# A Minibinder against 7,8-Dihydroneopterin Aldolase

Target sequence: MQERDAIHLRGLKFHGYHGVMSEEKVLGQQFIVDVDLYRDLKKPGSSDQVADTINYAEVYQLIKTIVTGEPFHLLERLAEEIAGEILNGFSCEAIRVEVHKPQAPIPGIFEDASVEIWREK

Starting binder, 82 residues: GKKVSIYELFGGDDDTIKSETYKKLKELSKDNVPVEELRKIYKELVEEVKKMKEEEGGEESDEFINLSEFVNKLTRILLSLN

Here is the predicted structure of the unmutated complex.
């Protein structure tokens, strides 16, 4: 695997109401978001200036706003919104977004369900 | 008459949940619980979660998060009994 510089935000937990089932729309559930933000990090690594990097606190707040905001039907749509907003709003060349729904109201024994997407500018 | 075991849903996180309905269910869970009674208690807990959501800062509280997670576990169990 080719090494690419990245900023990782992993395990971001929020309560949200995304889904098609009535139980999901009424109760909500935990969503867990992982993002990997790909860009060259040489400049911020040498300058030590916040202005030269992606402010991960601002990325966190954007993700929080999306996940806790207007609900979507599909995890794919939620992941797409997160990826698009980050690529549009930050100096990120590529992104991996994974959204987890560990409490999904599906009868059965399992620990997690998730969607993973990769997007580039 | 059908009964179900839910004892295993109660873990070491109950210190944050103040709901009297939750505490009553925890006590009942020491034995198998009639499914019809569980459905009634489930509906009460759903209403409590909805009420907590409407309180200032409610969705950020540990109690809301932990009770919601617990109620979602009950949802999955009740769906599996259909």
């Amino acid at each position: 695997m080719q090494e690419r510089d990245a900023i990782h935000l992993r395990g971001l937990k929020f309560h949200g109401y995304h889904g098609v089932m009535s139980e999901e729309k009424v109760l909500g559930q935990q969503f867990i978001v992982d993002v990997d933000l790909y860009r060259d990090l040489k400049k911020p690594g040498s300058s030590d200036q916040v202005a030269d990097t992606i402010n991960y606190a601002e990325v966190y707040q954007l993700i929080k706003t999306i996940v806790t905001g207007e609900p979507f039907h599909l995890l794919e749509r939620l992941a797409e919104e997160i990826a698009g907003e980050i690529l549009n709003g930050f100096s990120c060349e590529a992104i991996r977004v994974e959204v987890h729904k560990p409490q999904a109201p599906i009868p059965g024994i399992f620990e997690d369900a998730s969607v993973e997407i990769w997007r580039e500018k | 008459g059908k009964k179900v075991s839910i004892y295993e849903l109660f873990g070491g996180d109950d210190d944050t949940i103040k709901s009297e309905t939750y505490k009553k269910l925890k006590e009942l869970s020491k034995d198998n619980v009639p499914v019809e009674e569980l459905r009634k208690i489930y509906k009460e807990l759903v209403e409590e979660v909805k009420k907590m959501k409407e309180e200032e800062g409610g969705e950020e509280s540990d109690e809301f998060i932990n009770l919601s997670e617990f109620v979602n576990k009950l949802t999955r169990i009740l769906l599996s009994l259909n």

The site on the aldolase has two parts. One runs from His15 and Tyr17 through the helical residues Glu23, Val26 and Leu27 to Gly28. The other is a proline-rich loop from Pro102 to Phe110. The binder's second helix meets the first part, and its third helix spans both. All structures and binding outcomes described here are computed, not measured.

## The second helix and the polar contacts

Trial 1 makes the change K40E in the starting design, the first incumbent. Binder Lys40, in the second helix, has no steady contact with the target. Swapping in glutamate is predicted to leave an equally good binder, and the incumbent stays. Glu40 also makes no lasting contact, which probably explains why charge reversal is tolerated, although binder Asn72 stops packing against target Gln103.

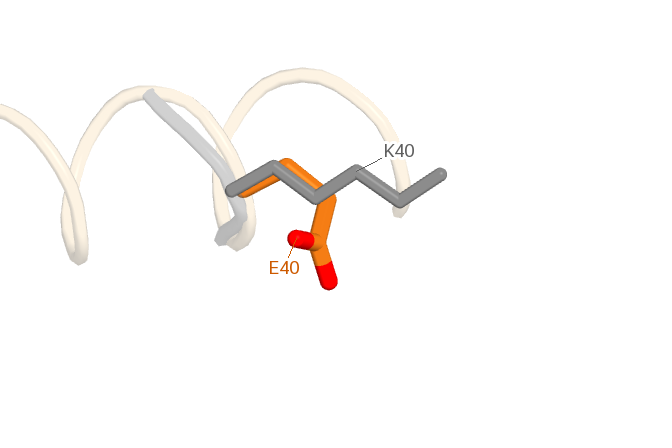
K40E, with no target residue near enough to draw; close-ups show the old side chain in gray, the new in orange and target residues in blue. The close-ups each come from a single predicted structure, whose polar contacts are dashed; the text goes by what most predictions agree on, which may be fewer bonds.

Trial 2 combines K50G, K53A and R76M. In the second helix, Lys50 rests on target Val26 and Lys53 on target Tyr17. In the third, Arg76 hydrogen-bonds to the target backbone at Pro102, Ala104 and Phe110, and lies against Phe110. The variant, set against the incumbent, is a weaker predicted binder and is dropped. It cannot be placed on the target with confidence. Methionine lacks arginine's hydrogen-bond donors, but trimming the lysines may also contribute.

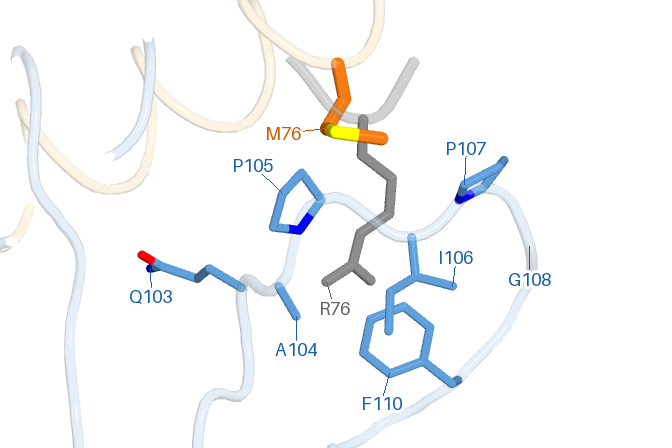
R76M beside the target loop, including Gln103, Ala104 and Phe110.

Trial 3 brings together K50F, E69H and N72Y. Binder Lys50 touches target Val26, while Glu69 and Asn72, in the third helix, touch target Gln103. Asn72 also hydrogen-bonds to that glutamine and to the backbone of target Gly28. Introduced into the binder, these changes severely compromise predicted affinity and are discarded. No reliable bound arrangement emerges. The rings may crowd a close polar fit, though none can be blamed individually.

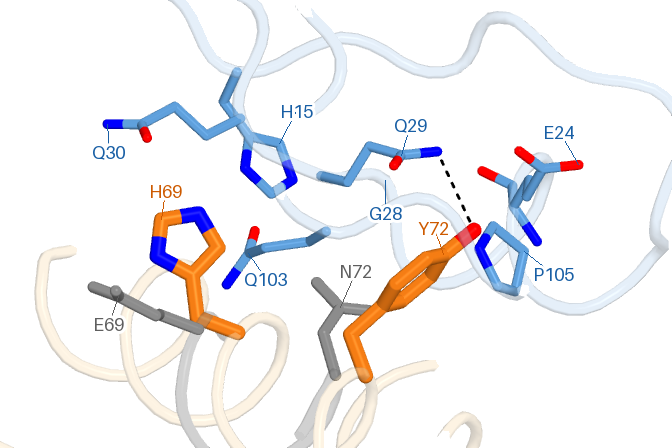
N72Y and E69H near target His15, Gly28, Gln29 and Gln103.

Trial 4 tests Y42F in the second helix, where Tyr42 only grazes target Glu23 and Leu27. Against the target, Y42F makes for a far worse predicted binder, so tyrosine stays. The variant's placement is uncertain, and such slight contacts do not explain why removing a hydroxyl costs so much.

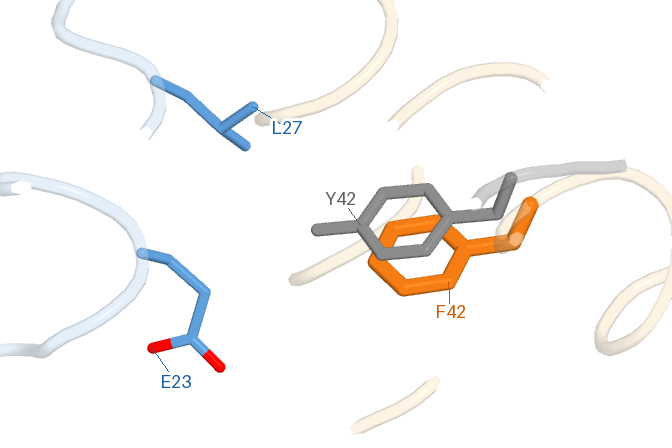
Y42F beside target Glu23 and Leu27.

## The third helix and its neighbors

Trial 5 combines E36D in the second helix with I65L and E69K in the third. Binder Glu36 and Ile65 have no steady target partner, and Glu69 lies against target Gln103. Swapping in all three is predicted to give a stronger binder, which becomes the incumbent. Leu65 now reaches target His15, Lys69 keeps the Gln103 contact, and Asp36 remains unengaged. Binder Thr75 also gains contact with target Pro105. Leucine branches farther from the backbone than isoleucine and may fit the histidine better, but the gain belongs to the set.

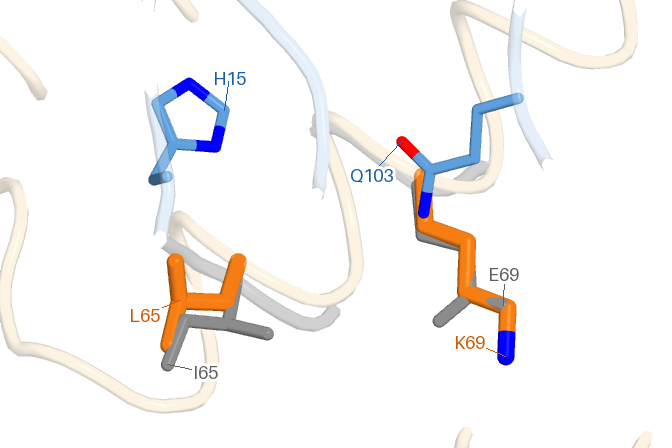
E69K and I65L with target His15 and Gln103.

Trial 6 makes R76E alone, replacing the arginine that bonds to the target backbone at Pro102, Ala104 and Phe110. The R76E variant, set against the incumbent, is expected to bind far more weakly and is rejected. No dependable complex is obtained. Backbone carbonyls accept hydrogen bonds, so a shorter, negatively charged side chain probably both forfeits those bonds and repels the loop.

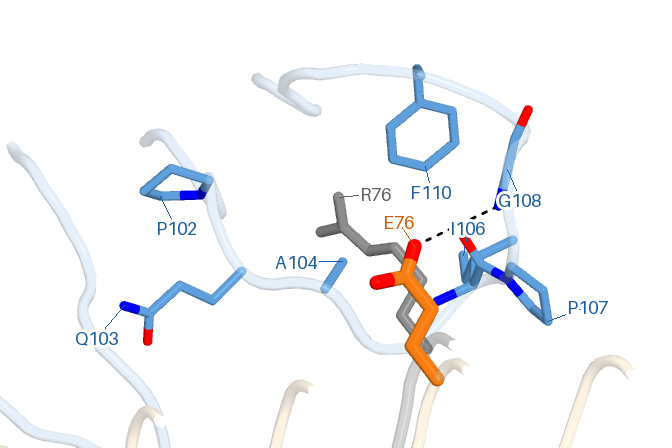
R76E with target loop residues including Pro102, Ala104 and Phe110.

Trial 7 joins K50I, K53M and T75N. The binder's lysines touch target Val26 and Tyr17, and Thr75 meets target Glu23 and Pro105. Introduced together, the changes sharply reduce modelled affinity, and the incumbent stands. The bound geometry is unresolved. Losing the lysines' charges or placing a polar amide beside the proline could each be responsible.

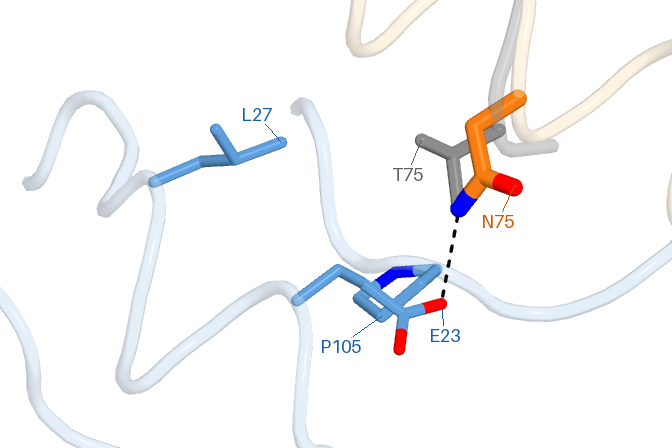
T75N among target Glu23, Leu27 and Pro105.

Trial 8 combines K53R, K69Y and T75A. Binder Lys53 contacts target Tyr17, Lys69 contacts target Gln103, and Thr75 contacts target Glu23 and Pro105. This set makes for a much poorer binder in the prediction and is not kept. Its position on the target is unclear. Alanine offers less packing surface, while arginine and tyrosine need more room, but these possible costs cannot be separated.

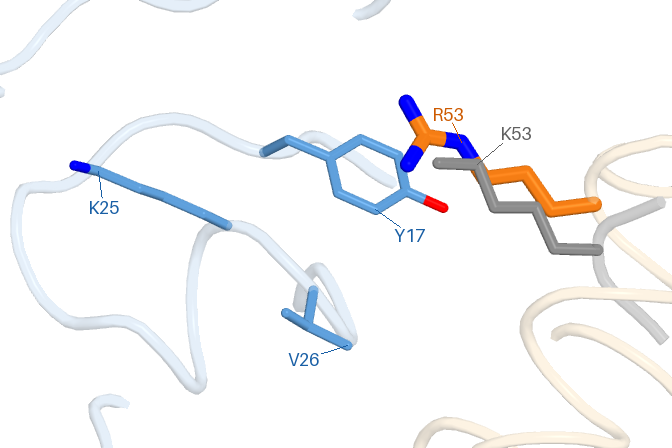
K53R near target Tyr17, Lys25 and Val26.

## The patch around target Glu23 and Leu27

Trial 9 makes V49A, V71T and T75M. Binder Val49 and Val71 press on target Leu27 from the second and third helices, and Thr75 touches target Glu23 and Pro105. Swapping in the three residues strengthens predicted binding, and the variant becomes the incumbent.

Ala49 only brushes Leu27, while Thr71 and Met75 keep their predecessors' partners. Binder Lys53 gains hydrogen bonds to the target backbone at Lys25 and Val26, and packs against Val26. Binder Glu59 loses its hydrogen bond and packing with target Tyr17, and binder Phe64 leaves target His15. The smaller alanine may let the second helix settle differently while flexible methionine fills space beside the proline, although neither effect is isolated.

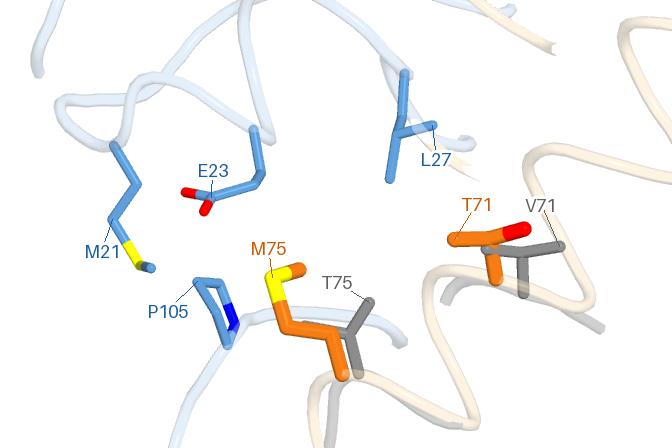
T75M and V71T with target Met21, Glu23, Leu27 and Pro105.

Trial 10 returns to Y42F, with binder Tyr42 now packed against target Glu23. Here Y42F makes for a better predicted binder and is carried forward. Phe42 keeps the same partner, so the contacts alone do not explain the reversal from trial 4. The intervening changes may have left the ring in surroundings less suited to a hydroxyl. The value of a change can depend on the sequence that receives it.

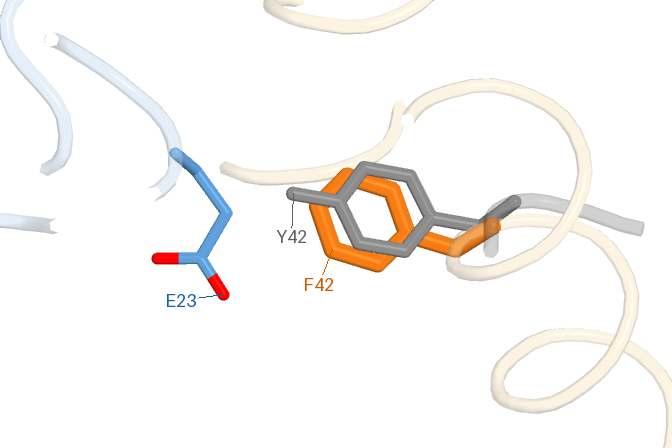
Y42F beside target Glu23.

## The proline-rich loop

Trial 11 combines A49D, K69L and R76K. Binder Ala49 lightly touches target Leu27, and the backbone of binder Lys69 hydrogen-bonds to target Gln103. Binder Arg76 retains its bonds to the loop and rests against target Gln103 and Phe110. Introduced into the binder, the set greatly lowers computed affinity and is dropped. No trustworthy placement results. Aspartate puts charge beside a hydrophobic leucine, and lysine lacks arginine's broad array of donors; either could be costly.

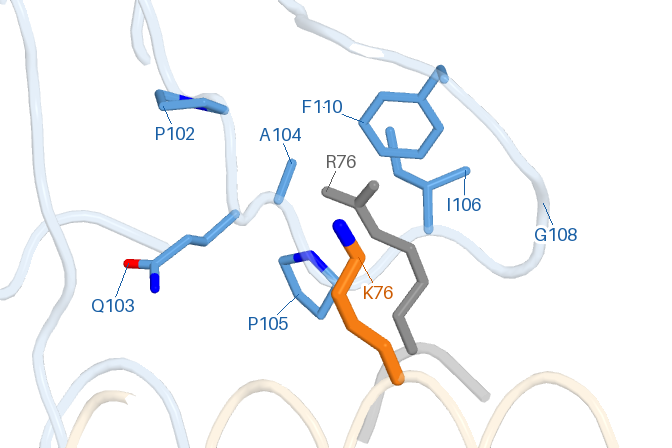
R76K with target residues including Pro102, Gln103, Ala104 and Phe110.

Trial 12 tests K73N in the third helix, where Lys73 just reaches target Gln103. Swapping in asparagine is expected to leave binding about the same, so Lys73 stays. Asn73 forms a hydrogen bond to Gln103, which may do little more than replace bonds to water.

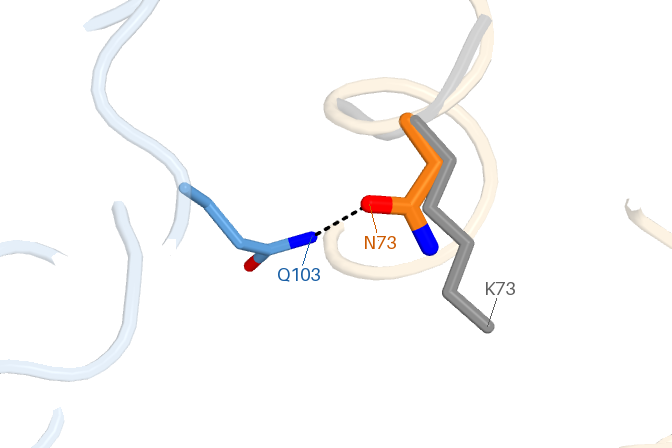
K73N beside target Gln103.

Trial 13 makes R76Y, exchanging the arginine bonded to the target loop for an aromatic residue. The R76Y variant, set against the incumbent, is a far weaker predicted binder and is rejected. Tyr76 lies on target Ile106 and bonds to the backbone of target Gly108, but arginine's bonds are gone. Binder Lys53 also stops packing on target Val26, and target Gln103 loses its bond with binder Lys69 and its packing with binder Asn72. A hydroxyl apparently cannot stand in for a guanidinium group that spans the loop.

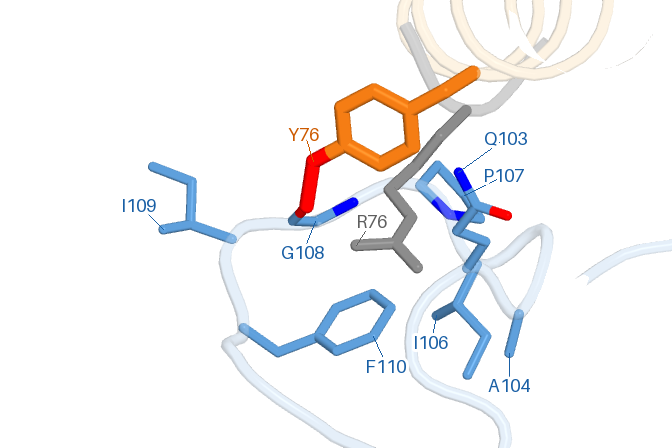
R76Y with target residues including Ile106, Gly108 and Phe110.

Trial 14 combines V46M, L65N and R76Y. Binder Val46 touches target Val26 and Leu27, Leu65 touches target His15, and Arg76 bonds to the loop. Together the changes make for a far worse modelled binder, and the incumbent remains.

Met46 adds contact with target Glu23, whereas Asn65 loses His15. Tyr76 bonds to the target backbone at Gln103 and Ala104 and packs along Gln103 to Pro105. Binder Glu59 regains packing against target Tyr17, but binder Lys53, Ser68 and Lys69 lose hydrogen bonds to target Val26, Leu27 and Gln103, respectively. Given trial 13, losing arginine is probably enough to explain the result.

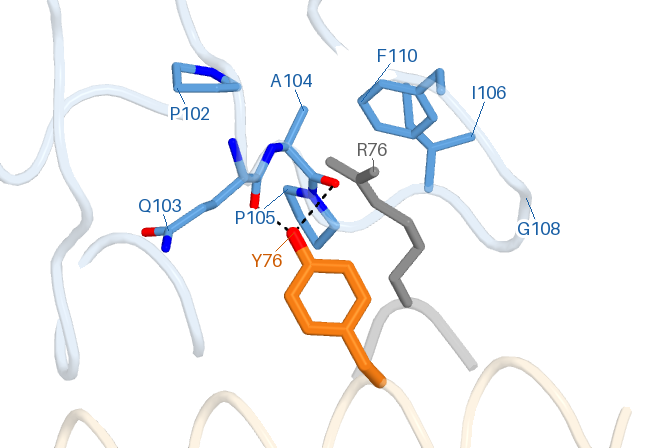
R76Y with target residues including Gln103, Ala104 and Pro105.

## The edges of the interface

Trial 15 tests E59Q in the loop between the binder's second and third helices, where Glu59 now only skims target Tyr17. Introduced into the binder, E59Q roughly conserves predicted affinity and is not adopted. Gln59 makes the same faint contact, suggesting that charge matters little here.

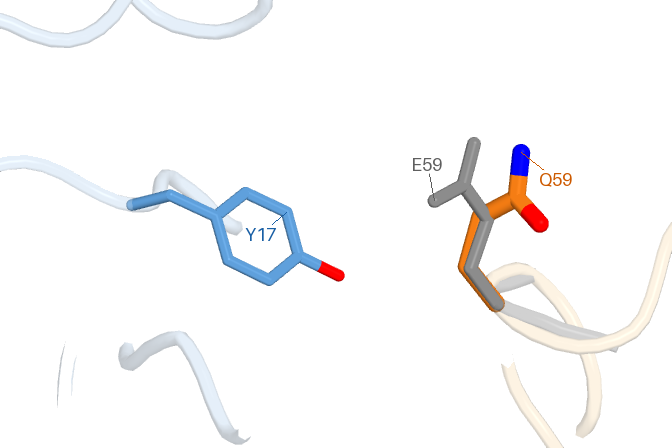
E59Q beside target Tyr17.

Trial 16 makes S80Q near the end of the third helix. Binder Ser80 rests on target Pro107 and hydrogen-bonds to the backbone of target Gly108. Against the target, S80Q makes for an essentially unchanged binder in the prediction, and serine stays. Gln80 preserves these contacts and adds packing against Gly108, perhaps offset by the cost of ordering a longer side chain.

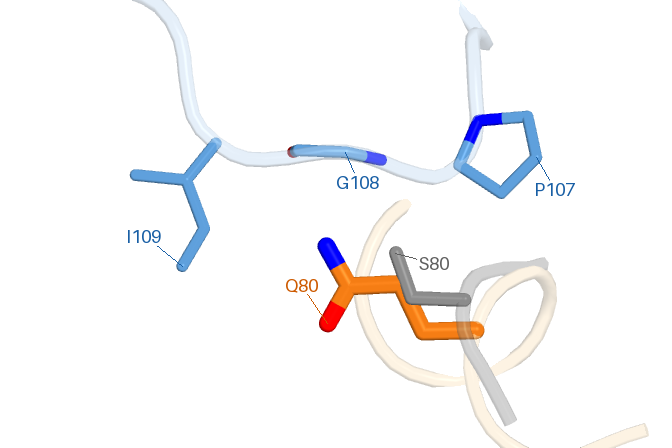
S80Q with target Pro107, Gly108 and Ile109.

Trial 17 tests S61T in the binder's connecting loop, where Ser61 has no steady target contact. Swapping in threonine is predicted to give a stronger binder, which becomes the incumbent. Thr61 has no steady partner either, but neighboring Glu60 now packs against target His15 and hydrogen-bonds to target Tyr17. Binder Lys53 trades its packing on Tyr17 and its bonds to the target backbone at Lys25 and Val26 for a hydrogen bond to Tyr17. Threonine's branched side chain may act indirectly, by favoring a different loop shape.

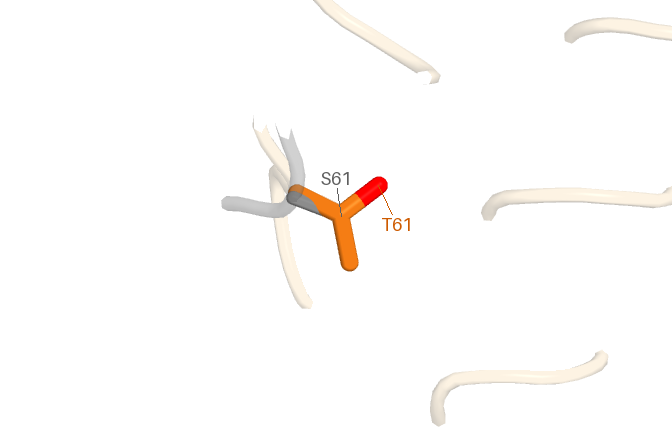
S61T, with no target residue close enough to draw.

## The interface as a whole

The best design is that of trial 17, predicted to bind far better than the start. It carries E36D, Y42F, V49A, S61T, I65L, E69K, V71T and T75M.

Final sequence: GKKVSIYELFGGDDDTIKSETYKKLKELSKDNVPVDELRKIFKELVEEAKKMKEEEGGEETDEFLNLSKFTNKLMRILLSLN

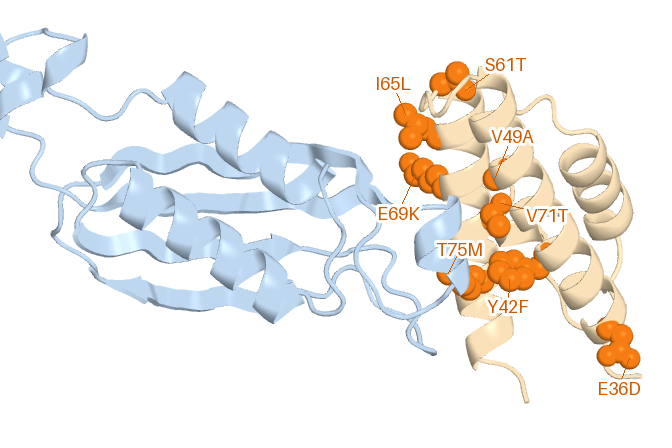
The final complex, with the target in pale blue, the binder in pale orange and side chains that differ from the start as orange spheres.

The predictions favor arginine at binder position 76, donating hydrogen bonds to the backbone of the target's proline-rich loop. Beside it they favor largely nonpolar packing: binder Met75 against target Glu23 and Pro105, and binder Leu79 against target Met21, Pro105 and Pro107. Binder Val46, Phe64 and Thr71 surround target Leu27, binder Lys50 covers target Val26, and binder Leu65 meets target His15. Phenylalanine at binder position 42 is favored only in the later background, where that position already packs against target Glu23.

Polar contacts complete the modelled interface. Binder Ser68, Asn72 and Ser80 bond to the target backbone, and with threonine at position 61, binder Lys53 and Glu60 bond to target Tyr17. Extra contacts from positions 73 and 80 bring no clear predicted gain.

Above all, the predictions argue against replacing binder Arg76, since glutamate and tyrosine are each very costly on their own. With less certainty, because the changes come in groups, they also disfavor replacing binder Lys50 or Lys53, or placing aspartate at position 49, tyrosine at 72, or alanine or asparagine at 75.